The binder covered a mixed surface on an SMI1/KNR4 family protein from an unclassified Micromonospora, where aromatic and aliphatic side chains lay among charged groups and glycine-containing turns. The starting design, a 68-residue helical minibinder, met this surface mainly through its first helix.

Target sequence: MLSGELVERLEKAVGRYGAGIPSPPAETVAALATVGVLPTPDYVEFVARFGGCYVGMPVYGLRNSHLLEAVSCVDLTLRYRRDGWPGTGTGLVIAIDGTGDPIVLDADGVIRRPEHDSATSTVLAPSFHALLDRYVDDWAG

Starting binder sequence: SFREKKVKYAMEYYIKLVKIELKAAKISGGVSAKKIEKKYLKKAKKSSKLSKKELKKLKKRFKKIIKQ

The predicted pose of the binder on its target:
Amino acid sequence: MLSGELVERLEKAVGRYGAGIPSPPAETVAALATVGVLPTPDYVEFVARFGGCYVGMPVYGLRNSHLLEAVSCVDLTLRYRRDGWPGTGTGLVIAIDGTGDPIVLDADGVIRRPEHDSATSTVLAPSFHALLDRYVDDWAG
Amino acid sequence: SFREKKVKYAMEYYIKLVKIELKAAKISGGVSAKKIEKKYLKKAKKSSKLSKKELKKLKKRFKKIIKQ
Repeated sequence: MLSGELVERLEKAVGRYGAGIPSPPAETVAALATVGVLPTPDYVEFVARFGGCYVGMPVYGLRNSHLLEAVSCVDLTLRYRRDGWPGTGTGLVIAIDGTGDPIVLDADGVIRRPEHDSATSTVLAPSFHALLDRYVDDWAG
Repeated sequence: SFREKKVKYAMEYYIKLVKIELKAAKISGGVSAKKIEKKYLKKAKKSSKLSKKELKKLKKRFKKIIKQ
């Protein structure tokens, strides 16, 4: 679940850059099931409130704002799996960072960046909520 | 190869951020396009494993976006 304080900060970013198209929780759960992912409640709530959008970092949902590509998180996940990226086989790719590696919401709820250059993954945040909390104010400056 | 795909995705990421920042600058009437270009070239140099040639290519793409 997203805290009220984080939601207020997200709404400011979304107000400035625009939302994606909100997706009902049942639609999100069904879409992610097609790639074998059971999402965490905080990610489901984010997509239900905002869709995929820029909130200090680009976060991909099912239907994203015009500032992001028209590529769903499902399509993005399949792209990285098709490319053979280590560590993408069981999680959901929700973003890309400046290294070009994917940012993965794993089944344990931890946010990781698997590196194709090595057999290792970097923990970026203990949860999706924590990832957003870390990055949501970067749009301010 | 993985390296070529990683380079492509990293460039796409920085191009997206420059476009986002340029949109925000137009709304606010504030930050210059040259400052945005410098910011994201600096971030790309520190955060990515892009070669000097690839960074020059990224800079060219930034300048093209800024002119439009």

All structures, and all gains, losses and ties described here, were computed rather than measured. Each design was made from, and compared with, the best one so far, called the template. Changed positions always belong to the binder.

## Design 1

The change was K to F at position 23, in the first helix, where lysine had packed against target L67. It was predicted to improve binding, and this design became the template. The ring reached target H66 as well as L67, and probably suited the leucine better than a charged side chain did. Binder K49 lost its salt bridge to target D117.

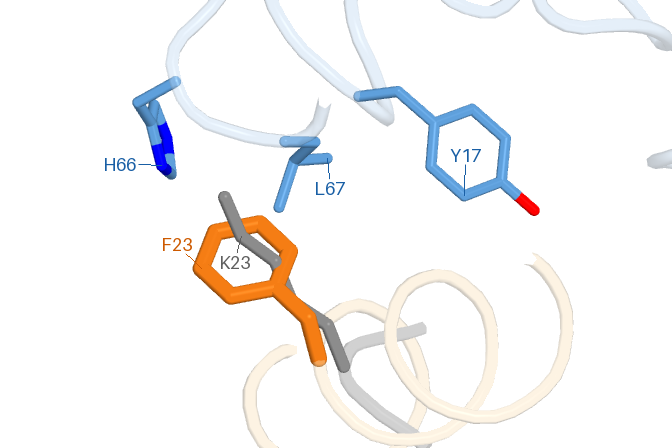
K to F at position 23 near target Y17, H66 and L67, with the old side chain gray, the new one orange and target residues blue. Here and below, any dashes link polar atoms that lie close in one sampled model; the description keeps to bonds found in a majority of the models.

## Design 2

The changes were K to E at position 6, Y to W at 13 and A to E at 24. On the target, lysine had touched W85, T99 and G100 and paired with D101; tyrosine had covered I96, D97 and G98; alanine had met Y17. The modelled complex was greatly destabilized, and the template stayed. No reliable binding arrangement emerged. Charge reversal beside target D101 was a plausible cause, although either larger residue at 13 or 24 could have contributed.

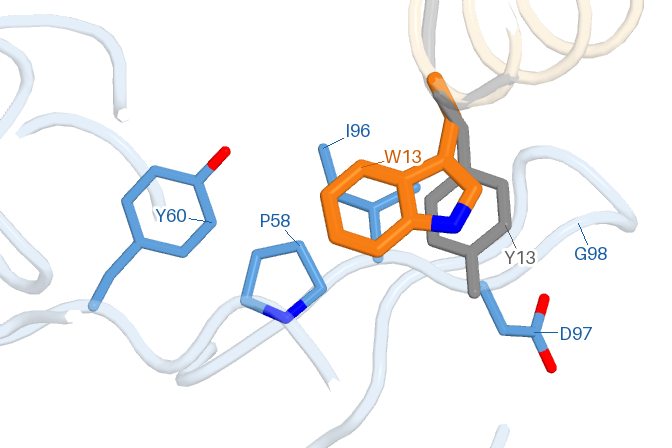
Y to W at position 13, overlaid on the earlier pose, near target P58, I96, D97 and G98.

## Design 3

This design combined Y to L at position 14, I to V at 20 and S to P at 48. Tyrosine had rested on target G98, which the second-helix serine grazed, and isoleucine on target Y17, Y54 and L67. The expected effect on affinity was detrimental, so none was kept. Valine preserved those contacts and added target A140, but leucine found no steady partner. Uncovering G98, or placing proline in a helix, may have been costly.

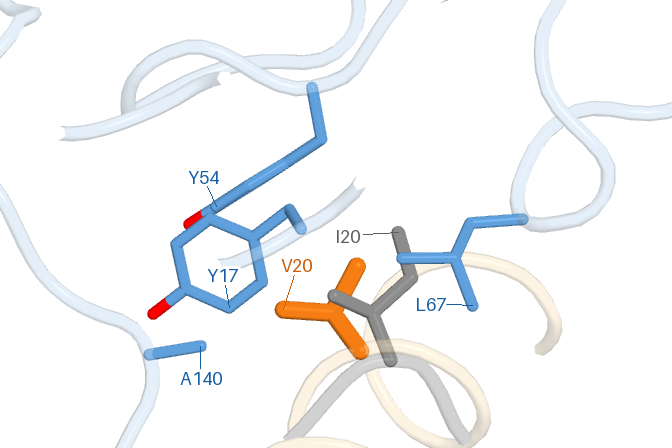
I to V at position 20, with target Y17, Y54, L67 and A140.

## Design 4

The change was F to M at position 2, where the ring had contacted target D83, G84, W85 and H116. Predicted binding was essentially unaffected, and the template stayed. Methionine kept all but D83, suggesting that this end of the helix did not need an aromatic ring.

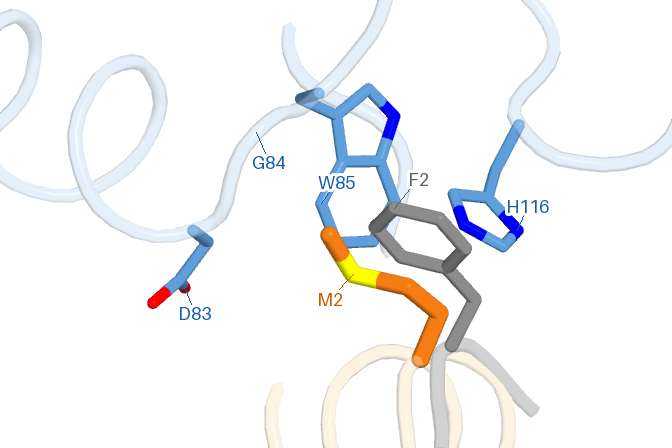
F to M at position 2, with target D83, G84, W85 and H116.

## Design 5

The changes were Y to S at position 13, Y to T at 14 and K to R at 39. The tyrosines had together covered target I96, D97 and G98; the lysine had no steady contact. The computed complex was strongly destabilized, and the changes were dropped. Serine and threonine hydrogen-bonded to the backbone of target D97 and G98, respectively, while arginine grazed target W139. These bonds apparently could not replace broad aromatic packing.

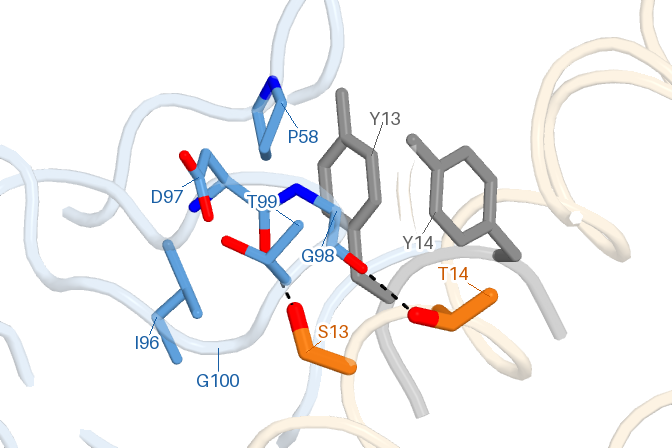
Y to S at position 13 and Y to T at 14, near target I96, D97, G98 and T99.

## Design 6

This design carried F to Y at position 2, E to D at 21, S to A at 28 and S to G at 47. Phenylalanine had lain against target D83, G84, W85 and H116; the others had only brushed target Y17, R16 and T99, respectively. Little effect on affinity was expected, and the template remained. Tyrosine kept G84 and H116, and the other positions stayed marginal, consistent with tolerant edges of the interface.

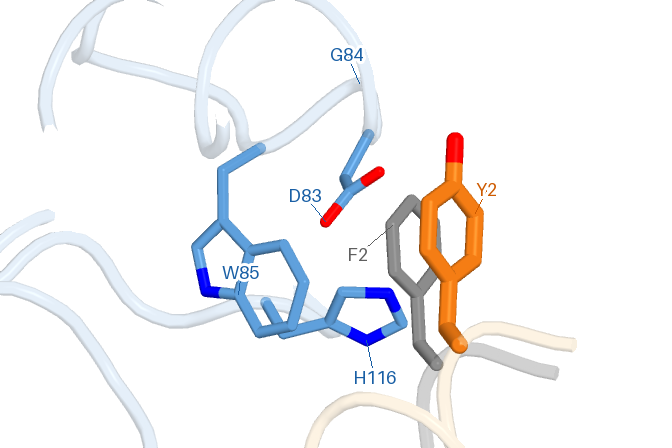
F to Y at position 2, near target D83, G84, W85 and H116.

## Design 7

The changes were K to T at position 16, E to D at 21 and A to G at 24. Lysine had touched target P58 and paired with target E69; glutamate had grazed target Y17, and alanine had packed against it. Together they greatly improved predicted binding, giving a new template.

Threonine packed on target P58 and L68, aspartate met target A140, and the glycine backbone hydrogen-bonded to target R16. Binder K19 also reached target L67, and binder S48 bonded to the target G98 backbone. Smaller side chains may have let the helix settle closer, although no single change could be credited.

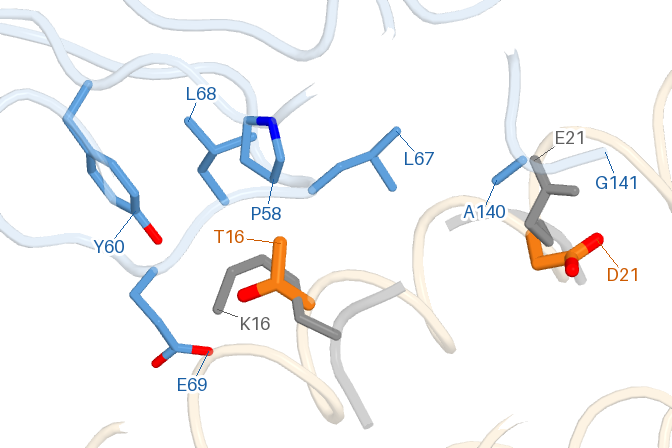
K to T at position 16 and E to D at 21, near target P58, L68, E69 and A140.

## Design 8

This design combined A to E at position 10, Y to S at 14 and S to Q at 47. Tyrosine had packed on target G98, while alanine and serine had lightly touched the turn around G98 and T99. The modelled complex was much less stable, and the template was retained. The binder adopted a different pose in which none of the new residues held a steady contact. Glutamate may have fitted poorly against this tight turn, flanked by aspartates, and the tyrosine packing was gone.

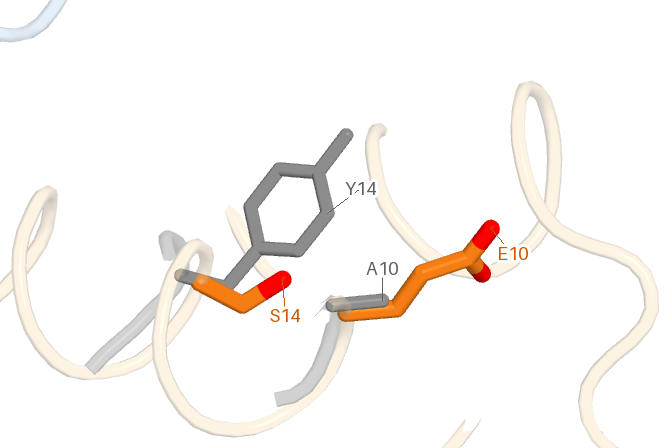
A to E at position 10 and Y to S at 14, with the old binder overlaid on the new pose and no target residue near enough to draw.

## Design 9

The changes were K to Y at position 6, E to A at 12 and I to W at 20. Lysine had packed around target W85 and paired with target D101 and D117; glutamate had grazed target E69; isoleucine had sat among target Y17, Y54 and L67. The predicted effect on affinity was severely detrimental, and none was kept. The binder could not be placed with confidence. Lost charge pairing and crowding by tryptophan were both possible explanations.

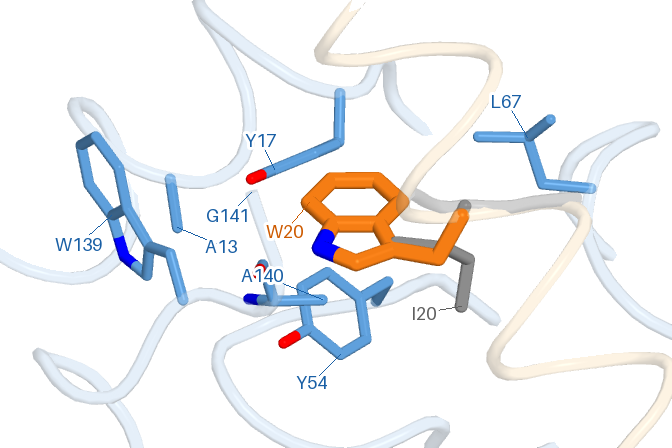
I to W at position 20, overlaid on the earlier pose, near target Y17, Y54, L67 and A140.

## Design 10

This design carried Y to L at position 9, L to F at 17, K to A at 19 and Y to N at 40. On the target, Y80, W85, I96 and G100 had surrounded the first tyrosine, which hydrogen-bonded to D83. Leucine had touched target P58, lysine target L67 and E69, and the other tyrosine had skimmed target A140.

Predicted binding was greatly impaired, and the template stayed. The new leucine kept the packing without the hydrogen bond, alanine gave up the E69 salt bridge, and asparagine made no steady contact. The polar losses probably outweighed phenylalanine's added contact with target Y54.

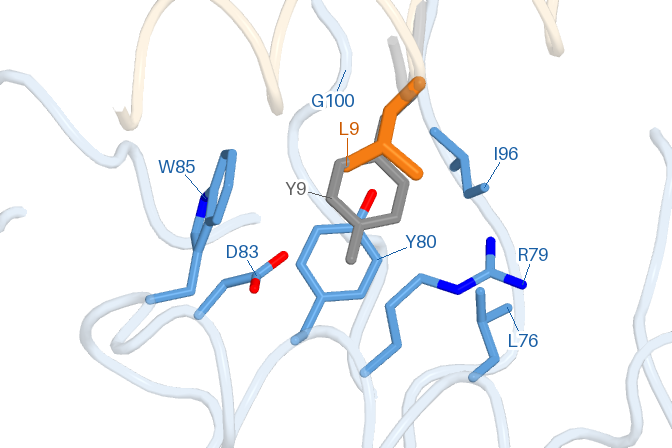
Y to L at position 9, near target Y80, D83, W85, I96 and G100.

## Design 11

The changes were K to R at position 19, I to V at 20, S to D at 28 and S to N at 47. Lysine had engaged target L67 and E69, and isoleucine target Y17, Y54 and L67; the serines had brushed target R16 and the G98 turn, respectively. The computed complex was stabilized, and all were carried forward.

Arginine kept lysine's contacts and added a hydrogen bond to the L67 backbone. Aspartate formed a salt bridge with R16, on which binder I27 now packed. Valine and asparagine altered little, so the new polar links were the likeliest source of the gain.

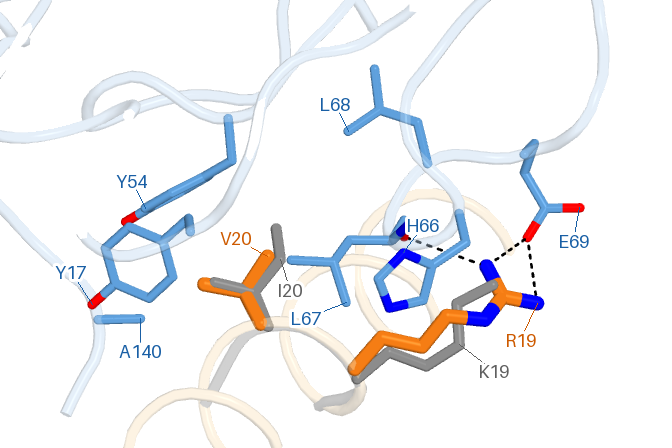
I to V at position 20 and K to R at 19, near target Y17, Y54, L67 and E69.

## Design 12

This design combined T to K at position 16, D to E at 21, F to K at 23 and E to I at 37. Threonine had packed on target P58 and L68, aspartate on target A140, and phenylalanine on target Y17 and L67; position 37 had no steady partner. The expected effect on affinity was unfavorable, and the template remained.

Binder K16 gained bonds to target Y60 and E69, and binder K23 to the target Y17 backbone. However, position 21 lost A140, binder R19 lost E69 and binder V20 lost L67, so the new bonds seemed to come at the expense of existing contacts.

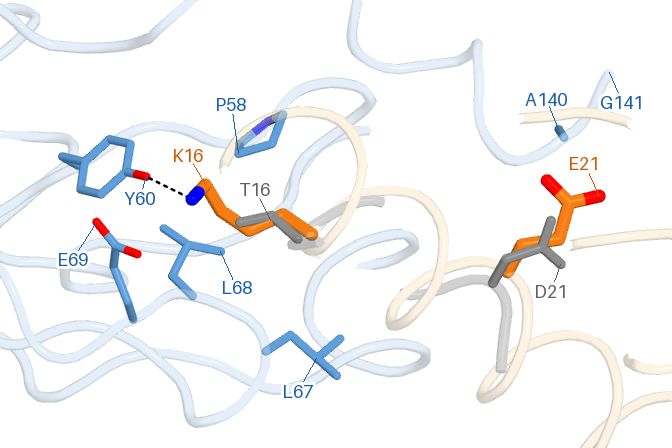
T to K at position 16 and D to E at 21, near target P58, Y60, E69 and A140.

## Design 13

The change was Y to P at position 13, where the ring had covered target I96, D97 and G98. It sharply impaired predicted binding and was dropped. Proline touched the same residues, but binder T16 left target P58 and L68, and binder K6 left target G100. Lacking an amide hydrogen, proline probably distorted the helix, besides offering less surface.

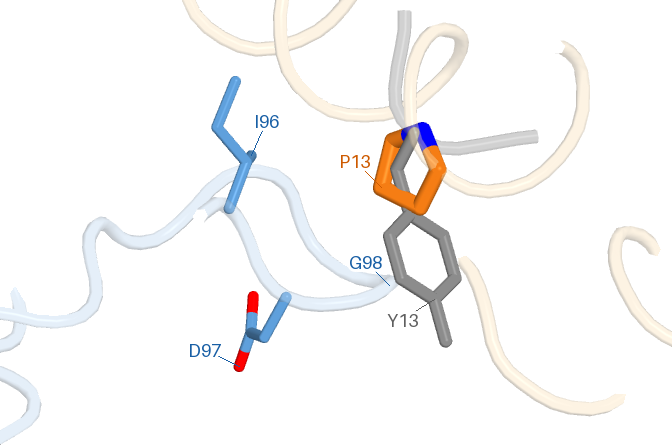
Y to P at position 13, with target I96, D97 and G98.

## Design 14

The change was T to K at position 16 alone, where threonine had packed on target P58 and L68. The modelled complex was destabilized, and threonine was retained. Lysine kept that packing, hydrogen-bonded to target Y60 and paired with target E69, but binder R19 lost its E69 salt bridge and L67 packing. As in design 12, the two basic side chains appeared to compete for the same carboxylate.

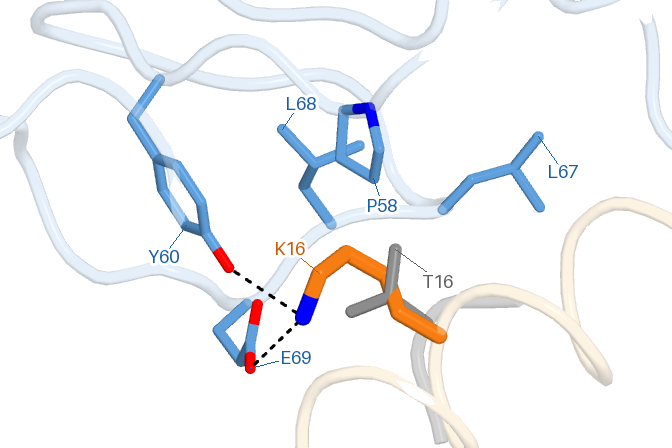
T to K at position 16, with target P58, Y60, L67, L68 and E69.

## Design 15

The changes were Y to H at position 9, A to Y at 10 and V to L at 20. Tyrosine had bonded to target D83 and packed around target Y80, W85 and I96; alanine had skimmed the target G98 turn; valine had contacted target Y17, Y54 and L67. The predicted effect on affinity was strongly detrimental, and the template stayed.

Histidine bonded to Y80 instead of D83 and lost I96, the new tyrosine packed on target G98 and T99, and leucine lost Y17. Bulk at position 10 may have shifted the helix, since binder R19 and S48 also lost polar links.

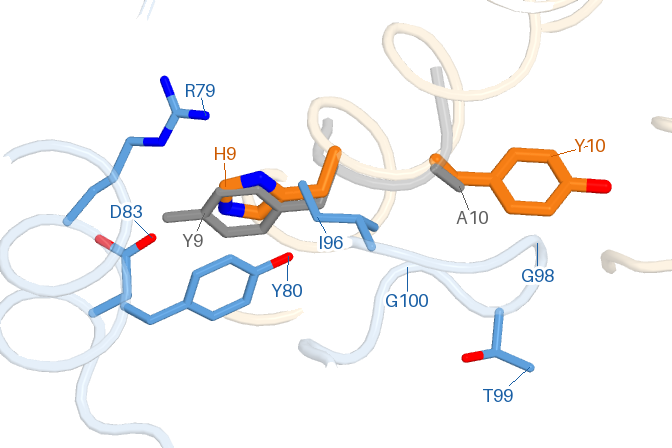
Y to H at position 9 and A to Y at 10, near target Y80, D83, G98 and T99.

## Design 16

This design carried K to R at position 8, L to M at 17 and K to A at 67. Only leucine had made a steady contact, with target P58. Predicted binding was about the same, and the template was retained. Methionine added target Y54 while binder D21 lost target A140, possibly an even trade. The other positions stayed out of contact.

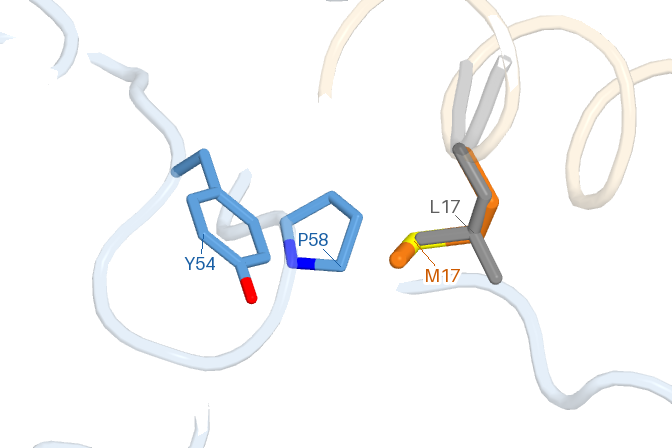
L to M at position 17, with target Y54 and P58.

## What the predictions favored

Design 11 was the best overall, with a confidently modelled interface and far better predicted binding than the start. It combined the changes from designs 1, 7 and 11.

Final binder sequence: SFREKKVKYAMEYYITLVRVDLFGAKIDGGVSAKKIEKKYLKKAKKNSKLSKKELKKLKKRFKKIIKQ

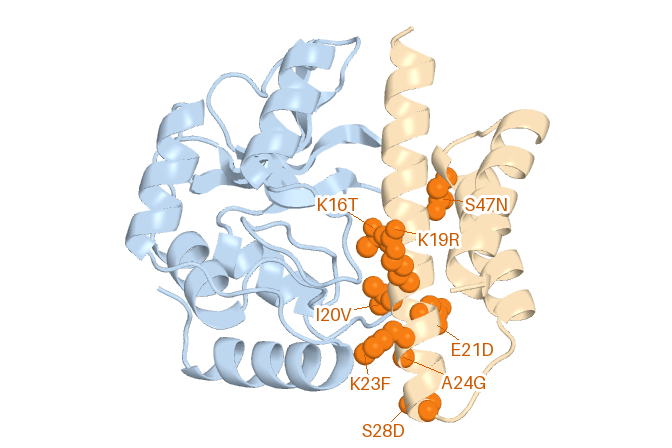
The final complex, with the target pale blue, the binder pale orange and side chains that differ from the start as orange spheres.

The predictions favored an unbroken first helix with lysine at position 6 near target D101, tyrosine at 9 bonding to target D83, and tyrosines at 13 and 14 over the target strand and turn from I96 to G98. Farther along, they favored threonine at 16 against target P58 and L68, arginine at 19 for target L67 and E69, valine or isoleucine at 20, and phenylalanine at 23 on target L67. Aspartate at 21 met target A140, while glycine at 24 and aspartate at 28 engaged target R16. Positions 2 and 17 tolerated some hydrophobic alternatives.

Single changes argued against proline at 13 and lysine at 16. Evidence from combined changes, and therefore less certain, argued against removing the charge at 6, replacing the tyrosines at 9, 13 and 14, or adding bulk at 10, 20 and 24.